Nanobody substitutions against a bacterial peptidase

The nanobody covers a mostly helical surface of a bacterial peptidase, where aromatic and small nonpolar side chains lie among charged and polar ones, with a few loop residues completing the site.

Target sequence: MIRSFRHKGLRRFFEDDEASKLPADMLERIRTILSFLDAASKIEELDQPSFRLHPLKGRLRGLWAITVRANWRIVFGFEDGGAIDVDFMDYH

Starting nanobody: EVQLVESGGGLVQPGRSLTLSCAASGFDLSTNFSGWYRQAPGKQRELVAAIEGEYTMYADSVKGRFTISRDNAKNSIYLQMNSLRPEDTALYYCAAVRWSTKPYYWGQGTQVTVSS

Predicted complex (target, then binder):
């Protein structure tokens, strides 16, 4: 279950199918990741090869990342069976 | 009206196989997220397997034993369950969600009982 978004463009896409704030060539991949993120109730369910799921370090410690494409990530917290503060960022 | 109708449940011995089917009407499974969930008595409903487009997802407890598939011509998804164990005993639900509407649609469930 997705409980909250940090990225307003992701929230609009998930809630309203409004995609103008997201890269058009990534929309299908983002939709898939968000659908699976909303379906998951345990972090281990998201651990599949195509997602390259991993915990983040440093200032983002405690968060998880899924690869969208190249350097782009969906970054989120996972608590009480749900994803929180779901964000979309270019991570170099 | 969206309907999801499961079938293929039953009583089987440990180590045997079953195939579950879910037929959808009023909903296009080829372009939307869908999957299988299960609920054992006294437990929370849990994801078993999901499919969207070319991507699949499995619970750790079923990886390597269960396979989800979709037949777009029949607007149906399937769950091939191999090497069944007593802990797989549950009510199995087909589920689907349109990207734009967000409430999950659920079938009524089909019972799988794995017992000697």
């Amino acid at each position: 279950m997705i409980r909250s978004f940090r990225h307003k463009g992701l929230r609009r896409f998930f809630e309203d199918d409004e995609a103008s704030k997201l890269p058009a060539d990534m929309l299908e991949r983002i939709r898939t990741i968000l659908s699976f993120l909303d379906a998951a109730s345990k972090i281990e369910e998201l651990d599949q090869p195509s997602f390259r799921l991993h915990p983040l370090k440093g200032r983002l410690r405690g968060l998880w990342a899924i690869t969208v494409r190249a350097n782009w990530r969906i970054v989120f917290g996972f608590e009480d069976g749900g994803a929180i503060d779901v964000d979309f960022m270019d991570y170099h | 009206e969206v309907q999801l109708v499961e079938s293929g449940g039953g009583l089987v011995q440990p180590g045997r196989s079953l195939t579950l089917s879910c037929a959808a009407s009023g909903f296009d499974l080829s372009t939307n997220f869908s999957g299988w969930y299960r609920q054992a008595p006294g437990k929370q409903r849990e994801l078993v397997a999901a499919i969207e487009g070319e991507y699949t997802m499995y619970a750790d407890s079923v990886k390597g034993r269960f396979t989800i598939s979709r037949d777009n011509a029949k607007n149906s998804i399937y769950l091939q369950m191999n090497s069944l164990r007593p802990e797989d005993t549950a009510l199995y639900y087909c589920a689907a969600v349109r990207w734009s509407t967000k409430p999950y649609y659920w079938g009524q469930g089909t019972q799988v009982t794995v017992s000697s």

Every structure here is computed, and every effect rests on a structure prediction model's score for the interface, not on a measurement. Residues are numbered sequentially along each chain, without an antibody numbering scheme. Each variant is made from the running best, initially the starting nanobody, and compared with it.

1. What follows from changing Phe33 to Leu in CDR1? Prediction: the variant binds more tightly and becomes the running best. Leu keeps the packing against target Ser35 and Phe36 but gives up Ala39, while binder Met57 gains contact with target Ala40. A smaller nonpolar side chain may let the neighbouring surfaces settle together.

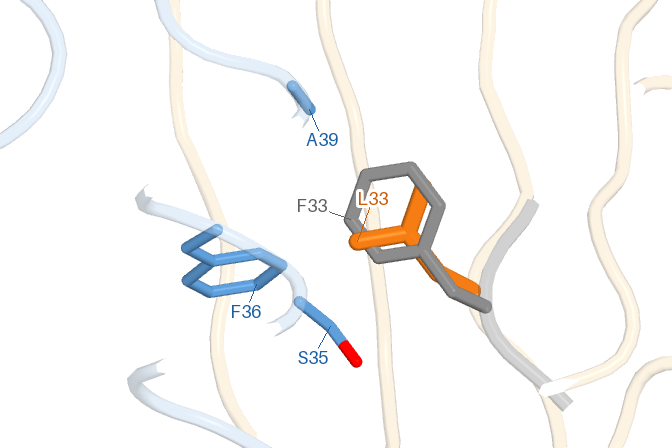
Phe33 to Leu, with the old side chain in gray, the new one in orange, and target Ser35, Phe36 and Ala39 in blue. These views use one predicted model apiece and draw its polar contacts as dashes; the description keeps to bonds found in a majority of the models.

2. How does Met57 to Val in CDR2 fare? Prediction: affinity falls sharply. Met lies across target Phe36, Ala39, Ala40 and Glu45, whereas Val meets only Phe36 and Gln48. Binder Lys63 also loses its hydrogen bond to the target's Glu44 backbone. Short, branched Val probably cannot span this patch.

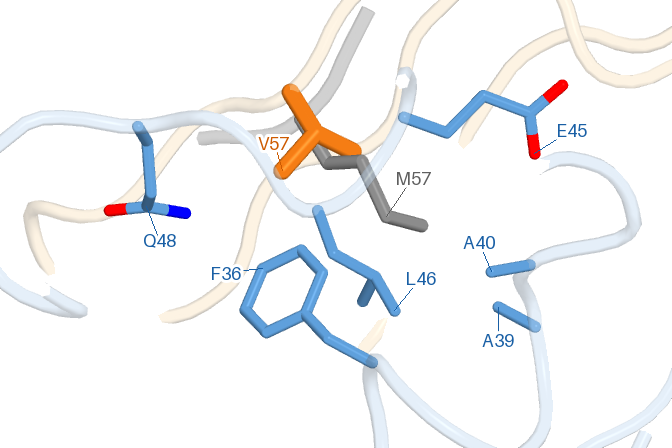
Met57 to Val beside target Phe36, Ala39, Ala40, Glu45 and Gln48.

3. What is the effect of Trp99 to Gln in CDR3? Prediction: it is strongly deleterious. Trp rests against target Phe13, Phe14, Arg31 and Leu34 and hydrogen-bonds to Asp17. Gln touches and hydrogen-bonds to target Arg31 alone, and binder Thr31 and Glu52 lose their links to that residue. A small amide apparently cannot replace the broad indole ring.

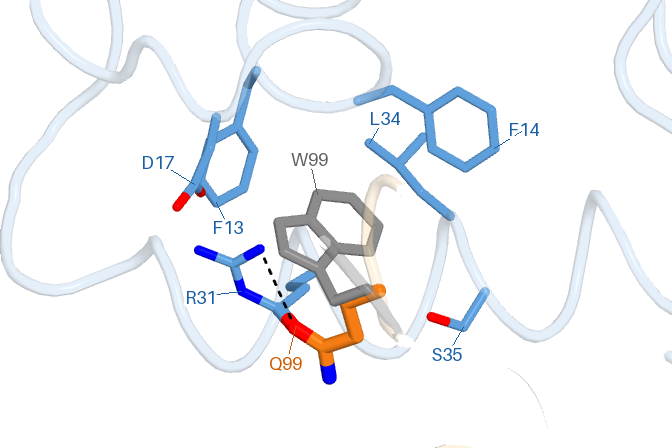
Trp99 to Gln among target Phe13, Phe14, Asp17, Arg31 and Leu34.

4. What does Leu33 to Asp do in CDR1? Prediction: binding is far weaker. Leu packs against target Ser35 and Phe36, but the Asp variant cannot be placed reliably, so its contacts are unknown. The cost of burying a charge beside an aromatic ring is a plausible cause.

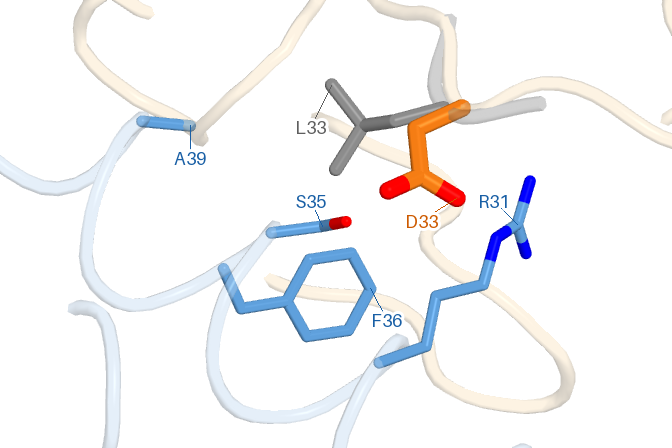
Leu33 to Asp, overlaid on the earlier design's pose, near target Ser35, Phe36 and Ala39.

5. How does Glu52 to Leu in CDR2 compare? Prediction: it is superior by the score and is carried forward. Glu forms a salt bridge with target Arg31, hydrogen-bonds to Ser35 and touches Phe36. Leu instead packs against target Thr32 and Phe36, and binder Leu33 slips off target Ser35. The polar bonds may not have repaid the cost of stripping water from a carboxylate.

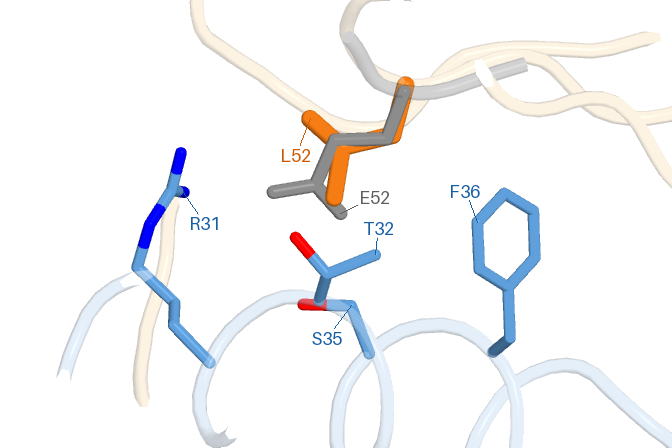
Glu52 to Leu with target Arg31, Thr32, Ser35 and Phe36.

6. What happens with Met57 to Trp in CDR2? Prediction: the variant binds more weakly. Trp hydrogen-bonds to the backbone of target Glu44 and Glu45 and still packs against Glu45, but leaves Phe36, Ala39 and Ala40. Hydrogen bonds from binder Thr56 to target Gln48 and binder Lys63 to target Glu44 also disappear. The new bonds seem insufficient compensation.

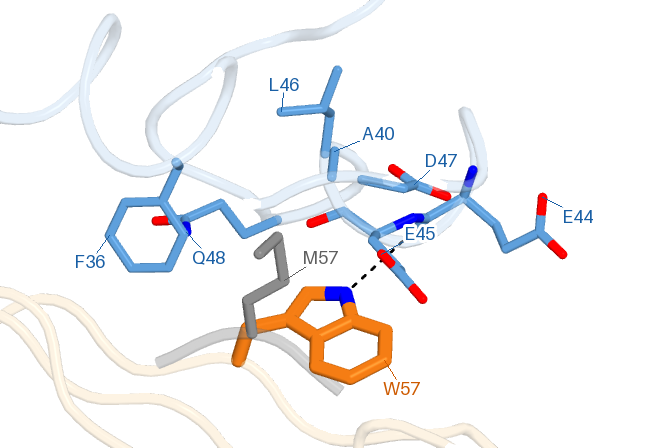
Met57 to Trp near target Phe36, Ala40, Glu44, Glu45 and Gln48.

7. What comes of combining Leu52 to Asp and Met57 to Leu in CDR2 with Trp99 to Tyr in CDR3? Prediction: affinity falls steeply. The original residues cover the regions around target Phe36 and Phe14, and no dependable pose emerges for their replacements. Lost nonpolar packing is a possible reason, but no single substitution can be blamed.

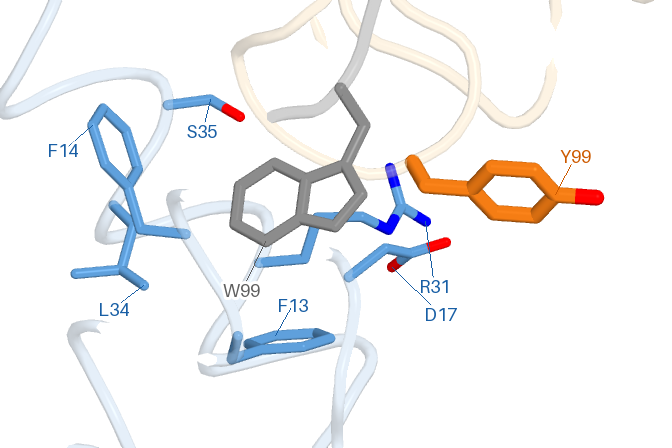
Trp99 to Tyr with target Phe13, Phe14, Asp17, Arg31 and Leu34.

8. How does Met57 to Ile in CDR2 fare alongside Trp99 to His and Thr101 to Tyr in CDR3? Prediction: the set is strongly deleterious. Ile retains only target Phe36. His keeps target Asp17 and Arg31 but misses Phe13, Phe14 and Leu34, and binder position 101 has no lasting contact either way. Binder Thr31 loses its hydrogen bond, while binder Tyr37 and Tyr104 gain bonds to the target's Ala39 backbone and Asp38, respectively. The lost packing probably outweighs these gains.

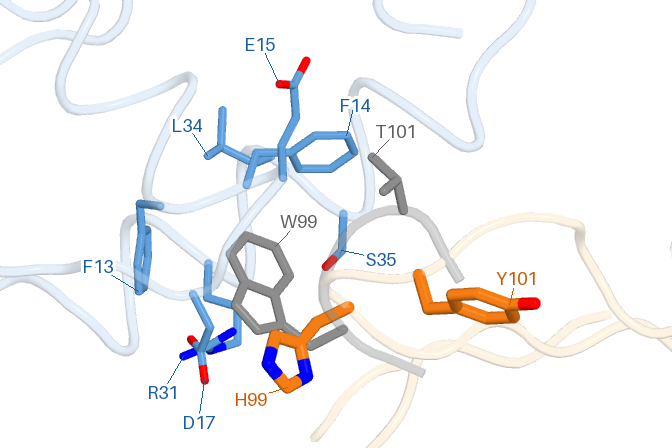
Trp99 to His and Thr101 to Tyr, shown with target Phe13, Phe14, Asp17, Arg31 and Leu34.

9. What about Tyr58 to Asn in CDR2, with Ser100 to Met and Tyr104 to Arg in CDR3? Prediction: the variant is inferior by the score. Met100 adds packing against target Asp17, but binder Lys63 loses its bond to target Glu44. Before and after, position 58 only grazes target Glu45, and position 104 target Asp38 and Ala39. These contacts do not clearly explain the result.

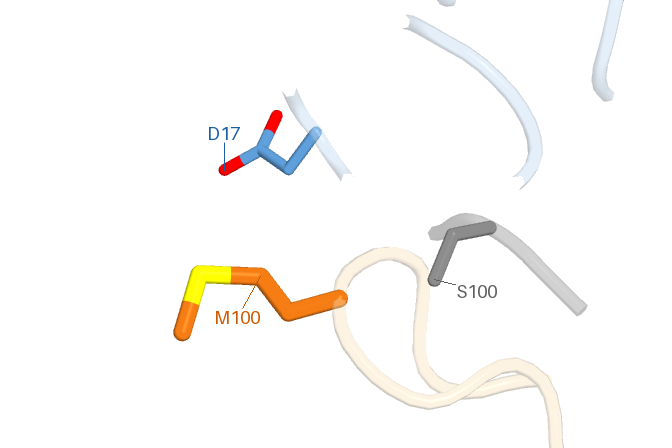
Ser100 to Met beside target Asp17, with the old binder overlaid on the new pose.

10. What is the effect of Tyr55 to Phe in CDR2? Prediction: it is about neutral, and the running best keeps Tyr. Both rings lie against target Thr32, Phe36 and Ser50, suggesting that the hydroxyl adds little.

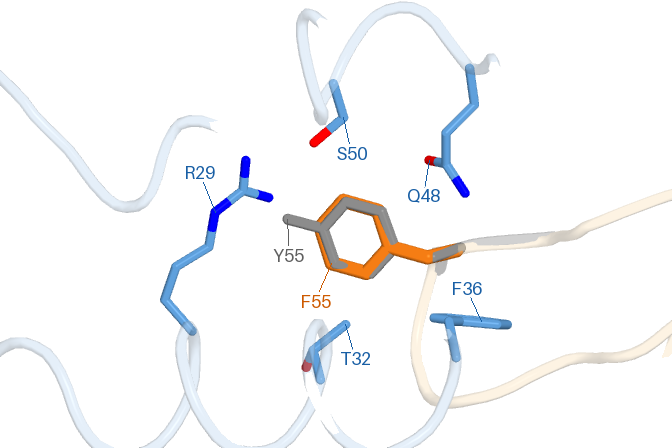
Tyr55 to Phe with target Thr32, Phe36 and Ser50.

11. What follows from Leu33 to Phe in CDR1, with Met57 to Val and Tyr58 to His in CDR2? Prediction: binding is much weaker. Phe33 adds target Ser35 and Ala39 to its Phe36 contact, while His58 loses a glancing touch on target Glu45. Val57 again trades target Ala39, Ala40 and Glu45 for Gln48, and binder Lys63 loses its bond. Given variant 2, Val could account for much of the decline.

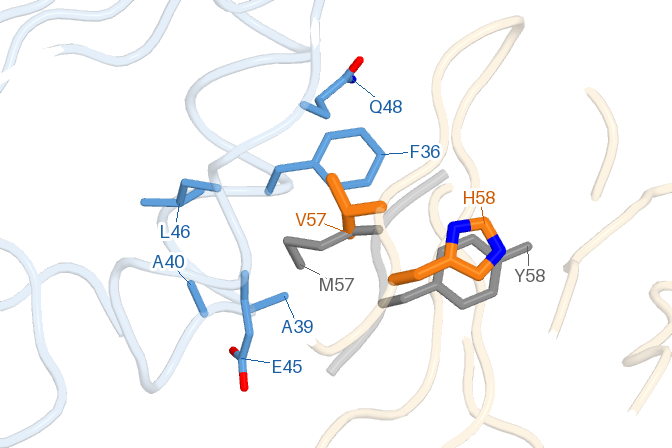
Met57 to Val and Tyr58 to His near target Phe36, Ala39, Ala40, Glu45 and Gln48.

12. How do Thr31 to Gln, Met57 to Phe and Thr101 to Pro, one in each CDR, act together? Prediction: they are strongly deleterious. Gln31 preserves the backbone hydrogen bond to target Arg31, and position 101 still makes no stable contact. Phe57 holds only target Glu45, binder Tyr55 leaves target Ser50, and binder Thr56 and Lys63 lose their hydrogen bonds. Despite added packing by binder Leu33 and Ser100, a rigid ring at 57 may unsettle CDR2, though it is not tested alone.

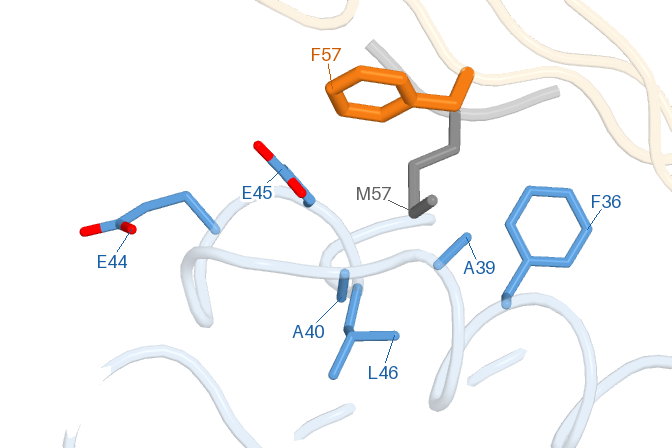
Met57 to Phe beside target Phe36, Ala39, Ala40, Glu44 and Glu45.

13. What does Thr31 to Asp do in CDR1? Prediction: affinity is essentially unchanged, so Thr stays. The hydrogen bond to target Arg31 persists, and binder Leu33 regains target Ser35. That bond uses the backbone, which may explain why the side chain matters little.

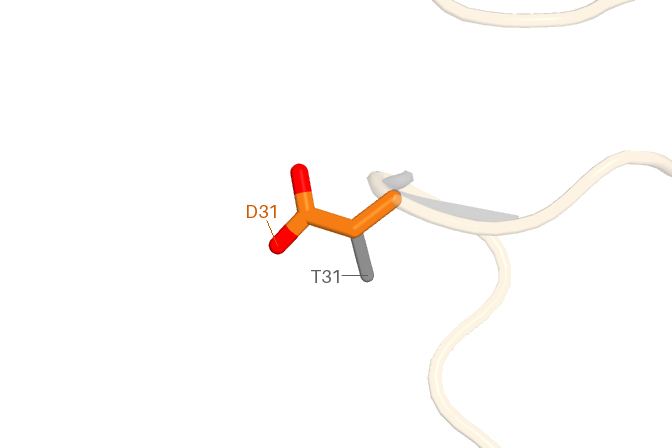
Thr31 to Asp, with no target residue near enough to be drawn.

14. What happens with Thr31 to Ile in CDR1, plus Pro103 to Glu and Tyr104 to Arg in CDR3? Prediction: the combination is roughly neutral and is not kept. Ile31 maintains the backbone bond to target Arg31, and position 103 has no steady partner in either form. Arg104 gives up faint contact with target Asp38 and Ala39, while binder Leu33 regains target Ser35. The substituted side chains appear peripheral, although opposing effects could cancel.

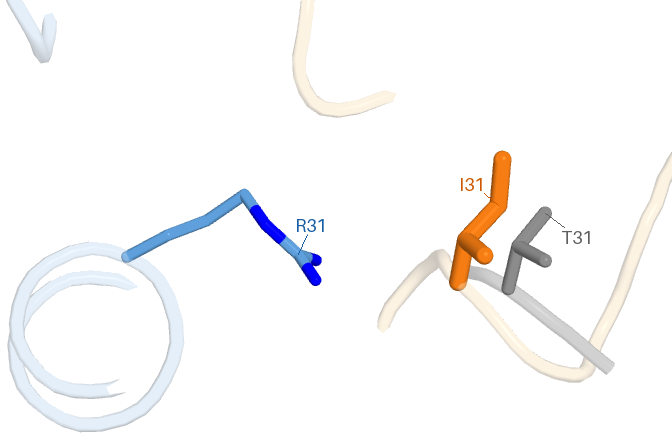
Thr31 to Ile next to target Arg31.

15. How do Thr56 to Ser, Met57 to Val and Tyr58 to Asn fare together in CDR2? Prediction: the variant is far inferior by the score. Ser56 loses the backbone hydrogen bond to target Gln48 and merely brushes that residue and Phe36. Val57 retains only target Phe36, Asn58 still skims target Glu45, and binder Lys63 loses its bond. The result resembles Val57 alone, leaving the other effects unresolved.

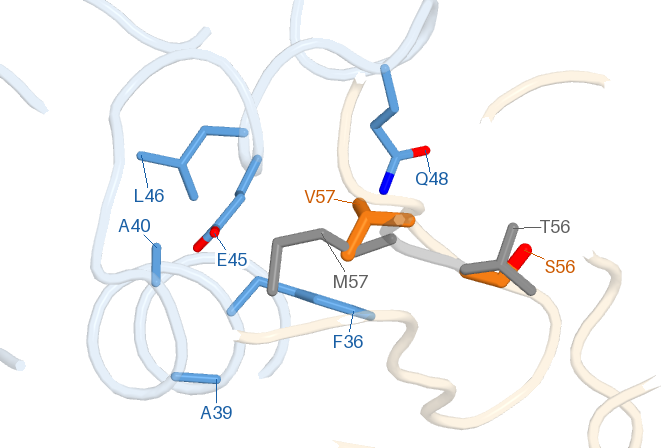
Met57 to Val and Thr56 to Ser with target Phe36, Ala39, Ala40, Glu45 and Gln48.

16. How does Met57 to Leu in CDR2 compare on its own? Prediction: affinity falls. Leu keeps target Phe36 and Glu45 but misses Ala39 and Ala40. Since Leu and Met are similar in size and both nonpolar, the unbranched, flexible shape of Met probably matters.

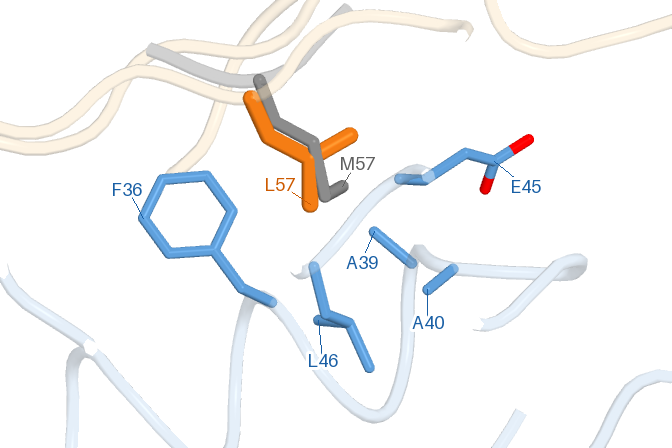
Met57 to Leu among target Phe36, Ala39, Ala40 and Glu45.

17. What comes of Leu33 to Ile in CDR1, with Pro103 to Glu and Tyr104 to Lys in CDR3? Prediction: the set is beneficial and becomes the running best. Ile packs against target Ser35 as well as Phe36. Position 103 still lacks a stable contact, and Lys104 drops the light touch on target Asp38 and Ala39. Ile may fit more snugly, but no variant isolates it, and the same Ser35 contact returns in neutral and deleterious variants, so the cause is uncertain.

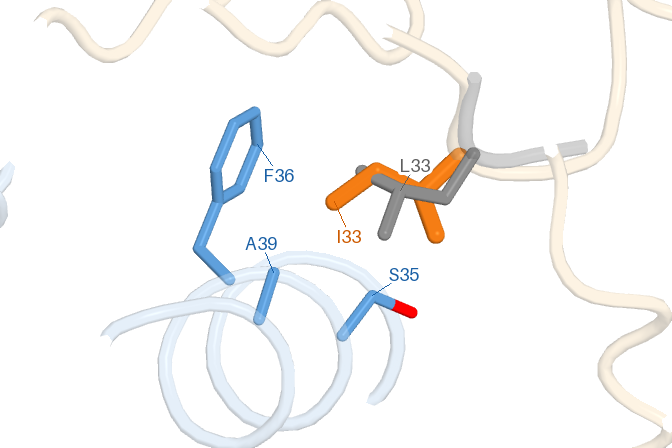
Leu33 to Ile beside target Ser35, Phe36 and Ala39.

Variant 17 is the best overall. It differs from the start by Phe33 to Ile, Glu52 to Leu, Pro103 to Glu and Tyr104 to Lys, is far superior to it by the score, and has a confidently modelled interface.

Final nanobody: EVQLVESGGGLVQPGRSLTLSCAASGFDLSTNISGWYRQAPGKQRELVAAILGEYTMYADSVKGRFTISRDNAKNSIYLQMNSLRPEDTALYYCAAVRWSTKEKYWGQGTQVTVSS

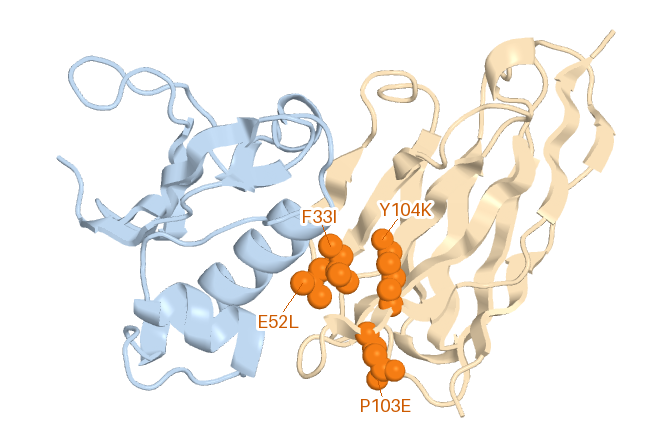
The final complex, with the target in pale blue, the binder in pale orange and the side chains that differ from the start as orange spheres.

Against this target, the predictions favor a binder anchored by Met57 and Trp99. In the final model, Met57 stretches over target Phe36, Ala39, Ala40, Glu45 and Leu46. Trp99 covers target Phe13, Phe14, Arg31 and Leu34 while hydrogen-bonding to Asp17. Every variant that replaces either anchor ranks lower. Around target Phe36, the favored binder side chains are medium-sized and aliphatic at 33 (Ile or Leu) and 52 (Leu), with Tyr or Phe serving about equally at 55.

Hydrogen bonds involving the backbone support this core, linking binder Thr31, Thr56, Lys63 and Lys102 to target Arg31, Gln48, Glu44 and Phe14, respectively. Binder position 31 accepts varied side chains, and 103 and 104 can carry charges. The predictions argue against acidic residues at 33 or 52, branched or aromatic residues at 57, smaller residues at 99, and trading the anchors' packing for extra hydrogen bonds.